# Mutations in a nanobody directed at a nucleotidyl transferase domain protein

The target is a polymerase nucleotidyl transferase domain-containing protein from Cytophagales.

Target sequence: MKATTIDREFILETLRAIRDRLRTEFGIERIGLYGSFARNEQTEKSDIDLVYELAVGRHLVWQEKDRLYRILRRRLHRKIDLVNQEIMNPFVSYYMRKDVIYV

Starting nanobody, numbered sequentially rather than by an antibody scheme: QVQLVESGGGLVQAEGSLRLSCLVSGDIPIPYIMGWYRQAPGKQREFVARILDADFKNYADSVRGRFTISKDNSKKTLYLQMGSLQPEDTAVYYCRLRSYGDYWGQGTQVTVSS

Structure prediction before any mutation:
Amino acid sequence: MKATTIDREFILETLRAIRDRLRTEFGIERIGLYGSFARNEQTEKSDIDLVYELAVGRHLVWQEKDRLYRILRRRLHRKIDLVNQEIMNPFVSYYMRKDVIYV
Amino acid sequence: QVQLVESGGGLVQAEGSLRLSCLVSGDIPIPYIMGWYRQAPGKQREFVARILDADFKNYADSVRGRFTISKDNSKKTLYLQMGSLQPEDTAVYYCRLRSYGDYWGQGTQVTVSS
Repeated sequence: MKATTIDREFILETLRAIRDRLRTEFGIERIGLYGSFARNEQTEKSDIDLVYELAVGRHLVWQEKDRLYRILRRRLHRKIDLVNQEIMNPFVSYYMRKDVIYV
Repeated sequence: QVQLVESGGGLVQAEGSLRLSCLVSGDIPIPYIMGWYRQAPGKQREFVARILDADFKNYADSVRGRFTISKDNSKKTLYLQMGSLQPEDTAVYYCRLRSYGDYWGQGTQVTVSS
């Protein structure tokens, strides 16, 4: 299916709707949008860039990462670049901090 | 153009119940998310509840456990079931549909008497 028109505010509202389940099921304490969608500079081909933070001591196994991705992908209707803040590339982290919006 | 029309408001005694409806008409942009907001006199509009689908609903702390959001896609209708109503719930209640655009209804008055 051709990607429908979505924007920053739709993504943020969607993340707010699912945030409680992300916390209870995956131990995600914070999830944020960064990159082109956060800046309202997205194109039809832009991926949604998301960063998440886990509770202290919490680790996601492969099955949990796959399920997390599927929950988000199905509701955001776009390819998602999903990154754990703790292991994020320092270069990317520097630029992410300039535009990130946490829910 | 998308239009949202709320109904079901009115006067109710404390501890009472009301069910609000929001009928959606027009060509709805997809994807979308819907919600309820309210505005009491002299206050800013505040979030009440939002629904993405049956599995993902979110509520303001002040209404959690008392209000239930739901929708019926075949009837293009969003619902807010309000229970254990208190005078603090008195407000104009607004339906919202968010997609690429942002759409609001005209509001329906809910008044909870002591």

All structures and outcomes here are computed predictions, not assay measurements.

## The CDR1 and CDR2 face and nearby CDR3 residues

Step 1 puts histidine in place of Phe56 and valine in place of Asn58 in the binder's CDR2. The pair is predicted to hurt binding severely. Phe56 lies against target Ile18, Arg21, Ile71 and Arg75, and Asn58 hydrogen-bonds to target Asp20. The variant cannot be placed reliably on the target. Histidine offers less nonpolar surface and valine's side chain cannot hydrogen-bond, so either could be responsible. The starting design remains the current lead.

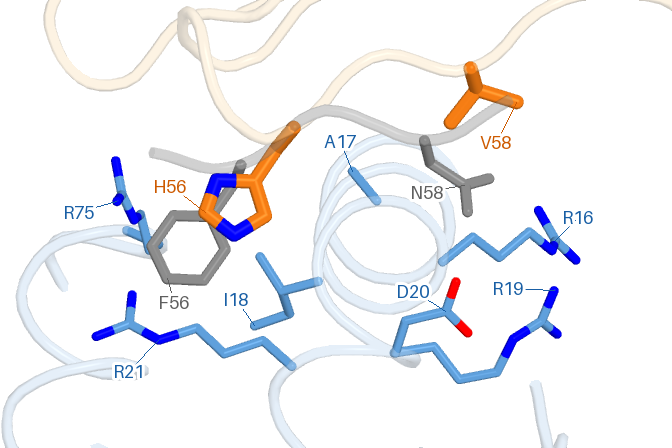
Histidine and valine in place of binder Phe56 and Asn58 (old side chains gray, new orange), with target Ile18, Asp20, Arg21 and Arg75 (blue). Only one of the repeated predictions is pictured each time, with dashes for its possible hydrogen bonds; the description keeps to bonds found in a majority of the models.

After step 2, glutamine in place of Ile33 in CDR1, the binder is expected to hold the target far more loosely than the current lead does. Ile33 rests against target Phe10 and Glu13, and no dependable complex emerges with glutamine. A polar amide probably makes a poor partner for the aromatic ring.

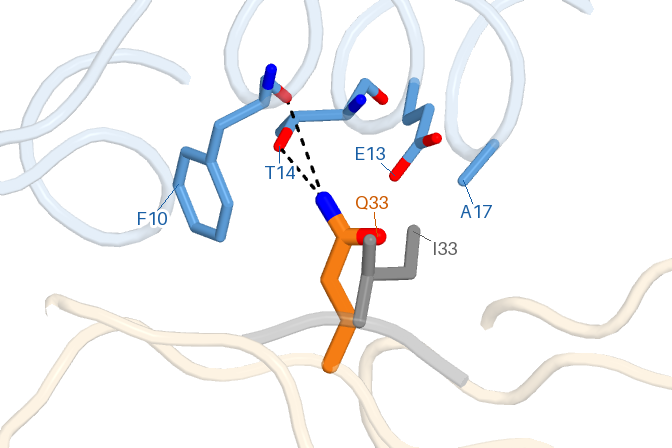
Glutamine in place of binder Ile33, with target Phe10 and Glu13.

The step 3 variant, with threonine in place of Leu52 and glycine in place of Arg96, will presumably bind much more weakly than the current lead. Binder Leu52 touches target Arg75, while Arg96 in CDR3 forms a salt bridge with target Glu13. The new contacts are uncertain, but lost nonpolar surface and lost charge may both matter.

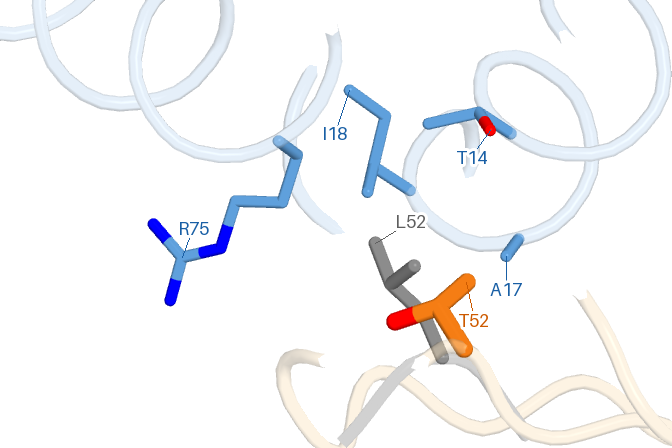
Threonine in place of binder Leu52, overlaid on the earlier pose, with target Ile18 and Arg75.

Step 4 gives the binder histidine in place of Ile33, tyrosine in place of Asp53, glutamate in place of Phe56 and lysine in place of Arg96. Predicted binding suffers greatly, and no trustworthy arrangement is found. Tyrosine cannot reproduce the salt bridge from Asp53 to target Arg75, and glutamate would bring charge against target Ile18 and Ile71. The four effects cannot be separated.

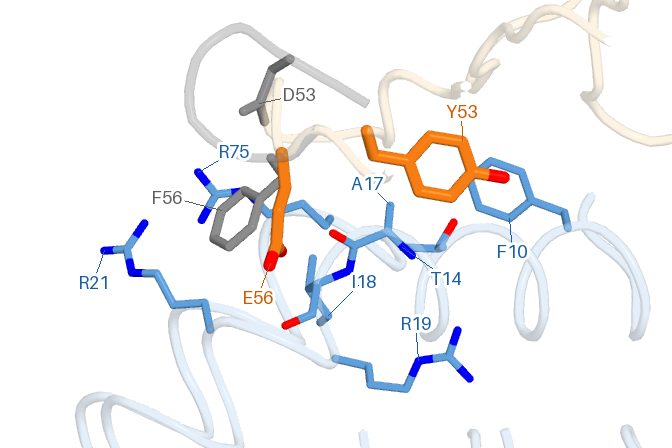
Glutamate and tyrosine in place of binder Phe56 and Asp53, overlaid on the earlier pose, with target Ile18, Arg21 and Arg75.

Step 5 introduces leucine in place of Ile30, tryptophan in place of Tyr32, lysine in place of Arg50 and arginine in place of Tyr100. Afterwards, the binder's modelled grip is far looser than the current lead's. Binder Ile30 and Tyr32 only graze the target, whereas Arg50 pairs with target Glu13 and Tyr100 leans on target Thr5. Lysine preserves the charge at position 50, and without a reliable complex the cause stays unresolved.

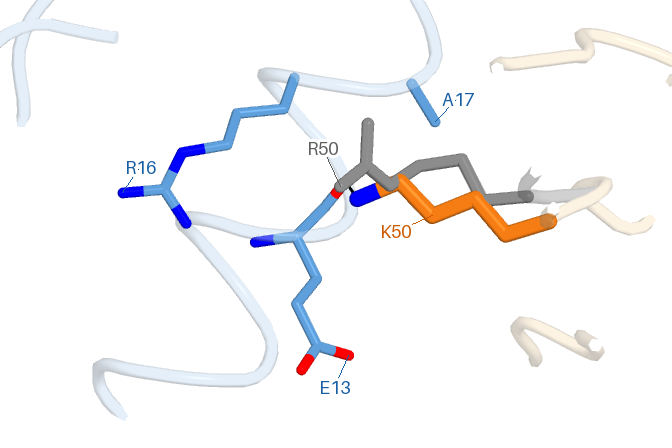
Lysine in place of binder Arg50, with target Glu13, Arg16 and Ala17.

The step 6 variant, with leucine in place of Ile33, is expected to bind on par with the current lead, which is retained. Leucine meets the same target residues, Phe10 and Glu13, while some contacts elsewhere come and go. Set beside the glutamine result, this suggests that aliphatic character matters more here than exact branching.

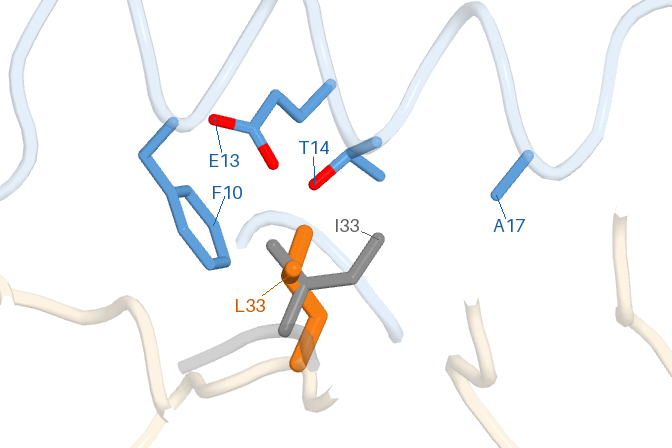
Leucine in place of binder Ile33, with target Phe10 and Glu13.

## Along the target helix from Glu9 to Arg21

Step 7 brings isoleucine in place of Leu52 in CDR2 and lysine in place of Arg98 in CDR3. Together they are predicted to help binding, and the variant becomes the current lead. Where leucine reaches only target Arg75, isoleucine also covers target Thr14, Ala17 and Ile18. Lys98 keeps the salt bridge to target Asp7 and the contact with Glu9, and adds Phe10. Binder Arg96 also gains a salt bridge to target Glu9. Fuller packing along the helix plausibly explains the gain, though neither mutation is tested alone.

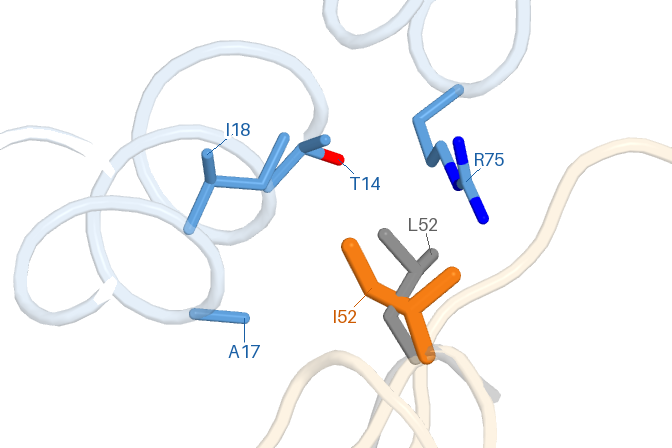
Isoleucine in place of binder Leu52, with target Thr14, Ala17, Ile18 and Arg75.

After step 8, glutamate in place of Asn58, the binder is computed to hold on more loosely than the current lead. Asn58 now sits against target Arg16. Glutamate keeps that contact and adds a salt bridge to target Arg19, so the local contacts do not explain the loss. Elsewhere, binder Asp102 comes near target Glu9, a possible source of repulsion.

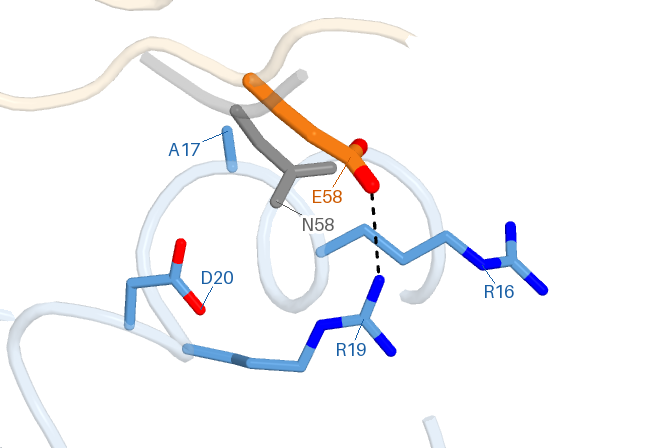
Glutamate in place of binder Asn58, with target Arg16, Arg19 and Asp20.

The step 9 variant carries leucine in place of both Ile30 and Arg50, glutamate in place of Asp53 and serine in place of Asn58. It is predicted to bind far more weakly than the current lead, and its placement is uncertain. Leucine cannot maintain the salt bridge from binder Arg50 to target Glu13, and the longer acid at position 53 might fit target Arg75 less well.

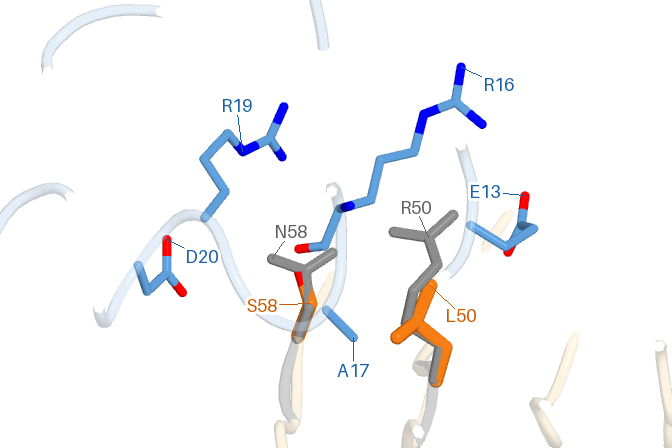
Leucine and serine in place of binder Arg50 and Asn58, overlaid on the earlier pose, with target Glu13, Arg16 and Arg19.

## CDR3 by the target's N-terminal loop, and CDR2 by target Arg75

Step 10 combines tryptophan in place of Asp53 with glutamine in place of Tyr100. This sharply lowers predicted binding and leaves no credible complex. The binder gives up both an acid paired with target Arg75 and a ring resting on target Thr5, and either loss could contribute.

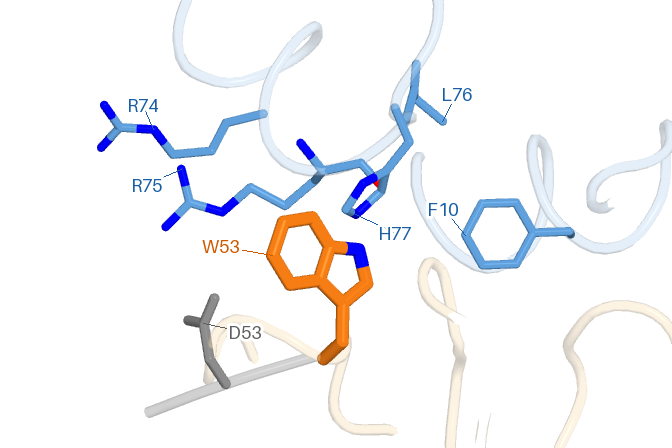
Tryptophan in place of binder Asp53, overlaid on the earlier pose, with target Arg74, Arg75 and His77.

After step 11, asparagine in place of Gly101 in CDR3, the binder is predicted to hold the target more tightly than the current lead does, and the mutation is kept. Neither residue makes a lasting target contact, but neighbouring Tyr100 gains one with target Thr4. The benefit may be indirect, with a less flexible residue steadying the loop.

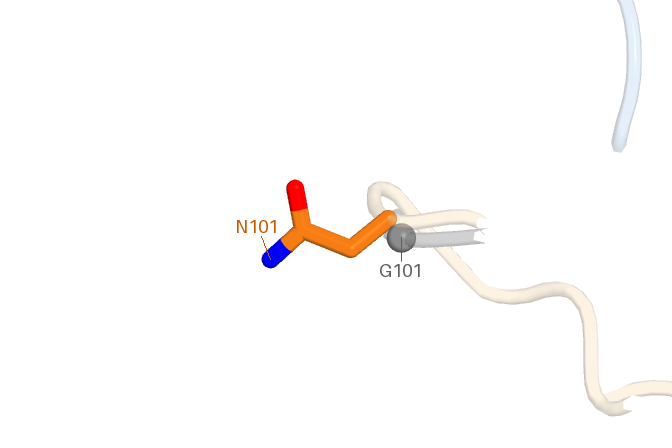
Asparagine in place of binder Gly101, with no target residue near enough to draw.

The step 12 variant, with histidine in place of Phe56 and aspartate in place of Ser99, is expected to bind much more weakly than the current lead. Its contacts cannot be assigned reliably. Histidine again replaces the ring lying on target Ile18 and Ile71. Binder Ser99 skims target Thr5, Asp7 and Phe10, so an acid there might also be repelled by Asp7.

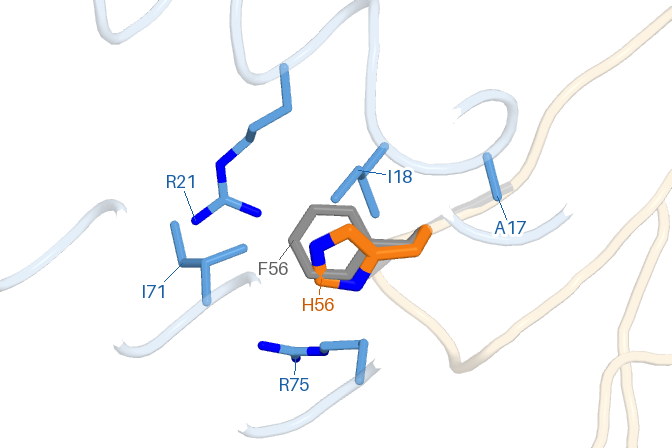
Histidine in place of binder Phe56, overlaid on the earlier pose, with target Ile18, Arg21, Ile71 and Arg75.

## The surroundings of target Phe10, Glu13 and Ala17

Step 13 concerns leucine in place of Arg50 alone. It badly hurts modelled binding. Binder Arg50 forms a salt bridge with target Glu13 and touches target Arg16 and Ala17, despite sharing a charge with Arg16. Leucine still meets Glu13 and Arg16, and binder Asn58 gains a hydrogen bond to the Arg16 backbone. Depriving Glu13 of a polar partner apparently outweighs both that bond and the relief from repulsion.

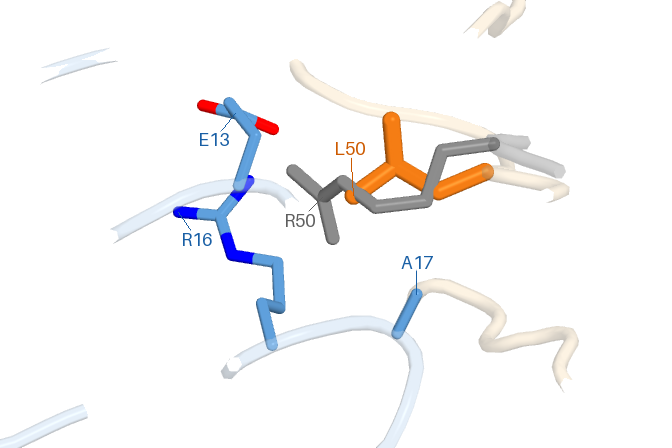
Leucine in place of binder Arg50, with target Glu13, Arg16 and Ala17.

Step 14 installs aspartate in place of Ile30, leucine in place of Ile52, threonine in place of Lys57 and arginine in place of Lys98. The binder's predicted hold is then far looser than the current lead's. Positions 30 and 57 stay marginal. Leu52 loses target Thr14, Ala17 and Ile18, while Arg98 keeps target Asp7 but loses Glu9 and Phe10. This fits the packing interpretation of step 7, although the other two mutations may contribute.

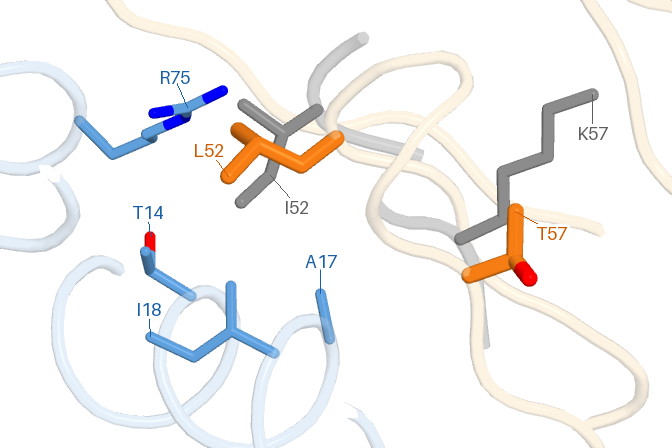
Leucine and threonine in place of binder Ile52 and Lys57, with target Thr14, Ala17, Ile18 and Arg75.

The step 15 variant, with leucine in place of Pro31 and tryptophan in place of Ile33, is computed to bind far more weakly than the current lead. Binder Pro31 nestles against target Ile6, Phe10 and His77, and Ile33 shares Phe10. No reliable complex results, perhaps because the larger side chains crowd this patch or CDR1 changes shape without proline.

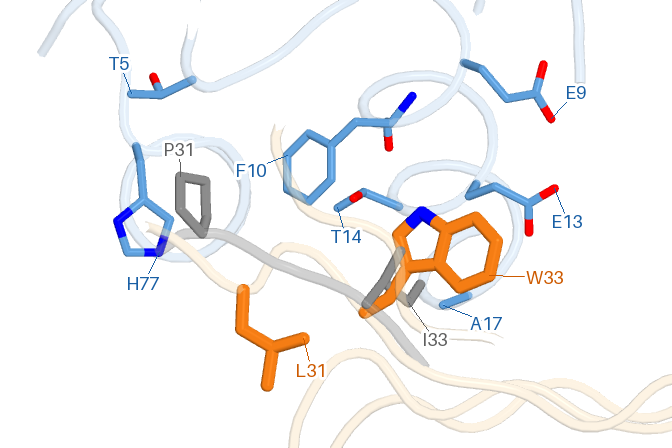
Leucine and tryptophan in place of binder Pro31 and Ile33, overlaid on the earlier pose, with target Phe10, Glu13 and His77.

Step 16 puts threonine in place of Ile30, asparagine in place of Arg50, phenylalanine in place of Lys57 and glutamate in place of Asn58. The set helps predicted binding and is carried forward. Binder Asn50 hydrogen-bonds to target Glu13 without placing a positive charge beside target Arg16. Binder Glu58 adds a salt bridge to target Arg19, and binder Asp55 gains one to target Arg75, while positions 30 and 57 remain peripheral. Glu58 alone is unfavorable in step 8, so either its effect depends on context or the other mutations outweigh it.

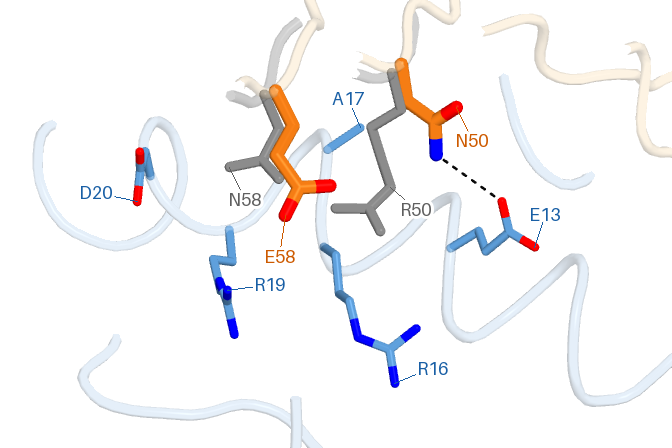
Glutamate and asparagine in place of binder Asn58 and Arg50, with target Glu13, Arg16 and Arg19.

After step 17, valine in place of Tyr32 in CDR1, the binder is expected to hold on more loosely than the current lead. Both residues merely brush target Phe10, and binder Ile33 even gains a contact with target Thr14. The contacts do not account for the decline.

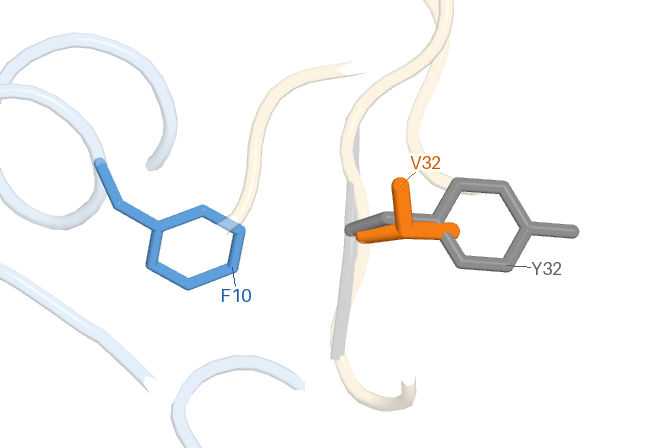
Valine in place of binder Tyr32, with target Phe10.

## The interface as a whole

The best design is the step 16 variant, which also carries the mutations of steps 7 and 11. Its interface is modelled with confidence, and its predicted binding is far better than the starting design's.

Final sequence: QVQLVESGGGLVQAEGSLRLSCLVSGDIPTPYIMGWYRQAPGKQREFVANIIDADFFEYADSVRGRFTISKDNSKKTLYLQMGSLQPEDTAVYYCRLKSYNDYWGQGTQVTVSS

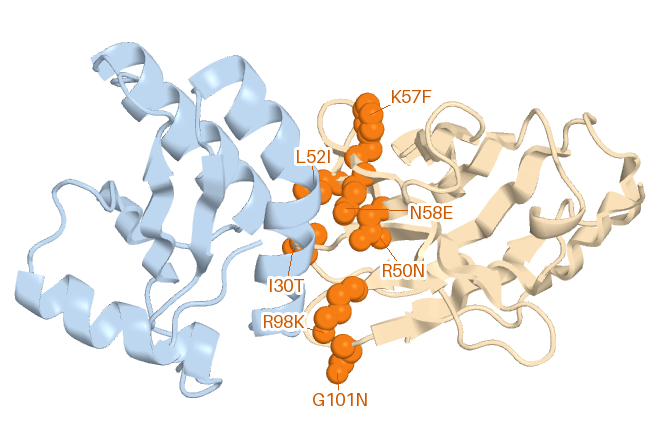
The final complex, with the target pale blue, the binder pale orange and side chains that differ from the start as orange spheres.

The predictions favor nonpolar cover on the target's helices. Binder Pro31 and isoleucine or leucine at position 33 meet target Phe10, Ile52 spans target Thr14, Ala17 and Ile18, and Phe56 lies on target Ile18 and Ile71. Binder Tyr100 follows the N-terminal loop, making a backbone hydrogen bond to target Thr5, and asparagine is preferred to glycine beside it.

They also favor complementary charges: binder Arg96 and Lys98 face target Glu13 and Asp7, while binder Asp53 and Asp55 face target Arg75. Binder position 50 appears to need a polar partner for target Glu13, though not necessarily a charged one. Binder Glu58 pairs with target Arg19 but is supported only in combination.

Single mutations argue against glutamine at binder position 33, leucine at 50 and valine at 32. Replacing binder Pro31, Asp53, Phe56, Arg96 or Tyr100 also accompanies large predicted losses, although that evidence comes entirely from combined mutations.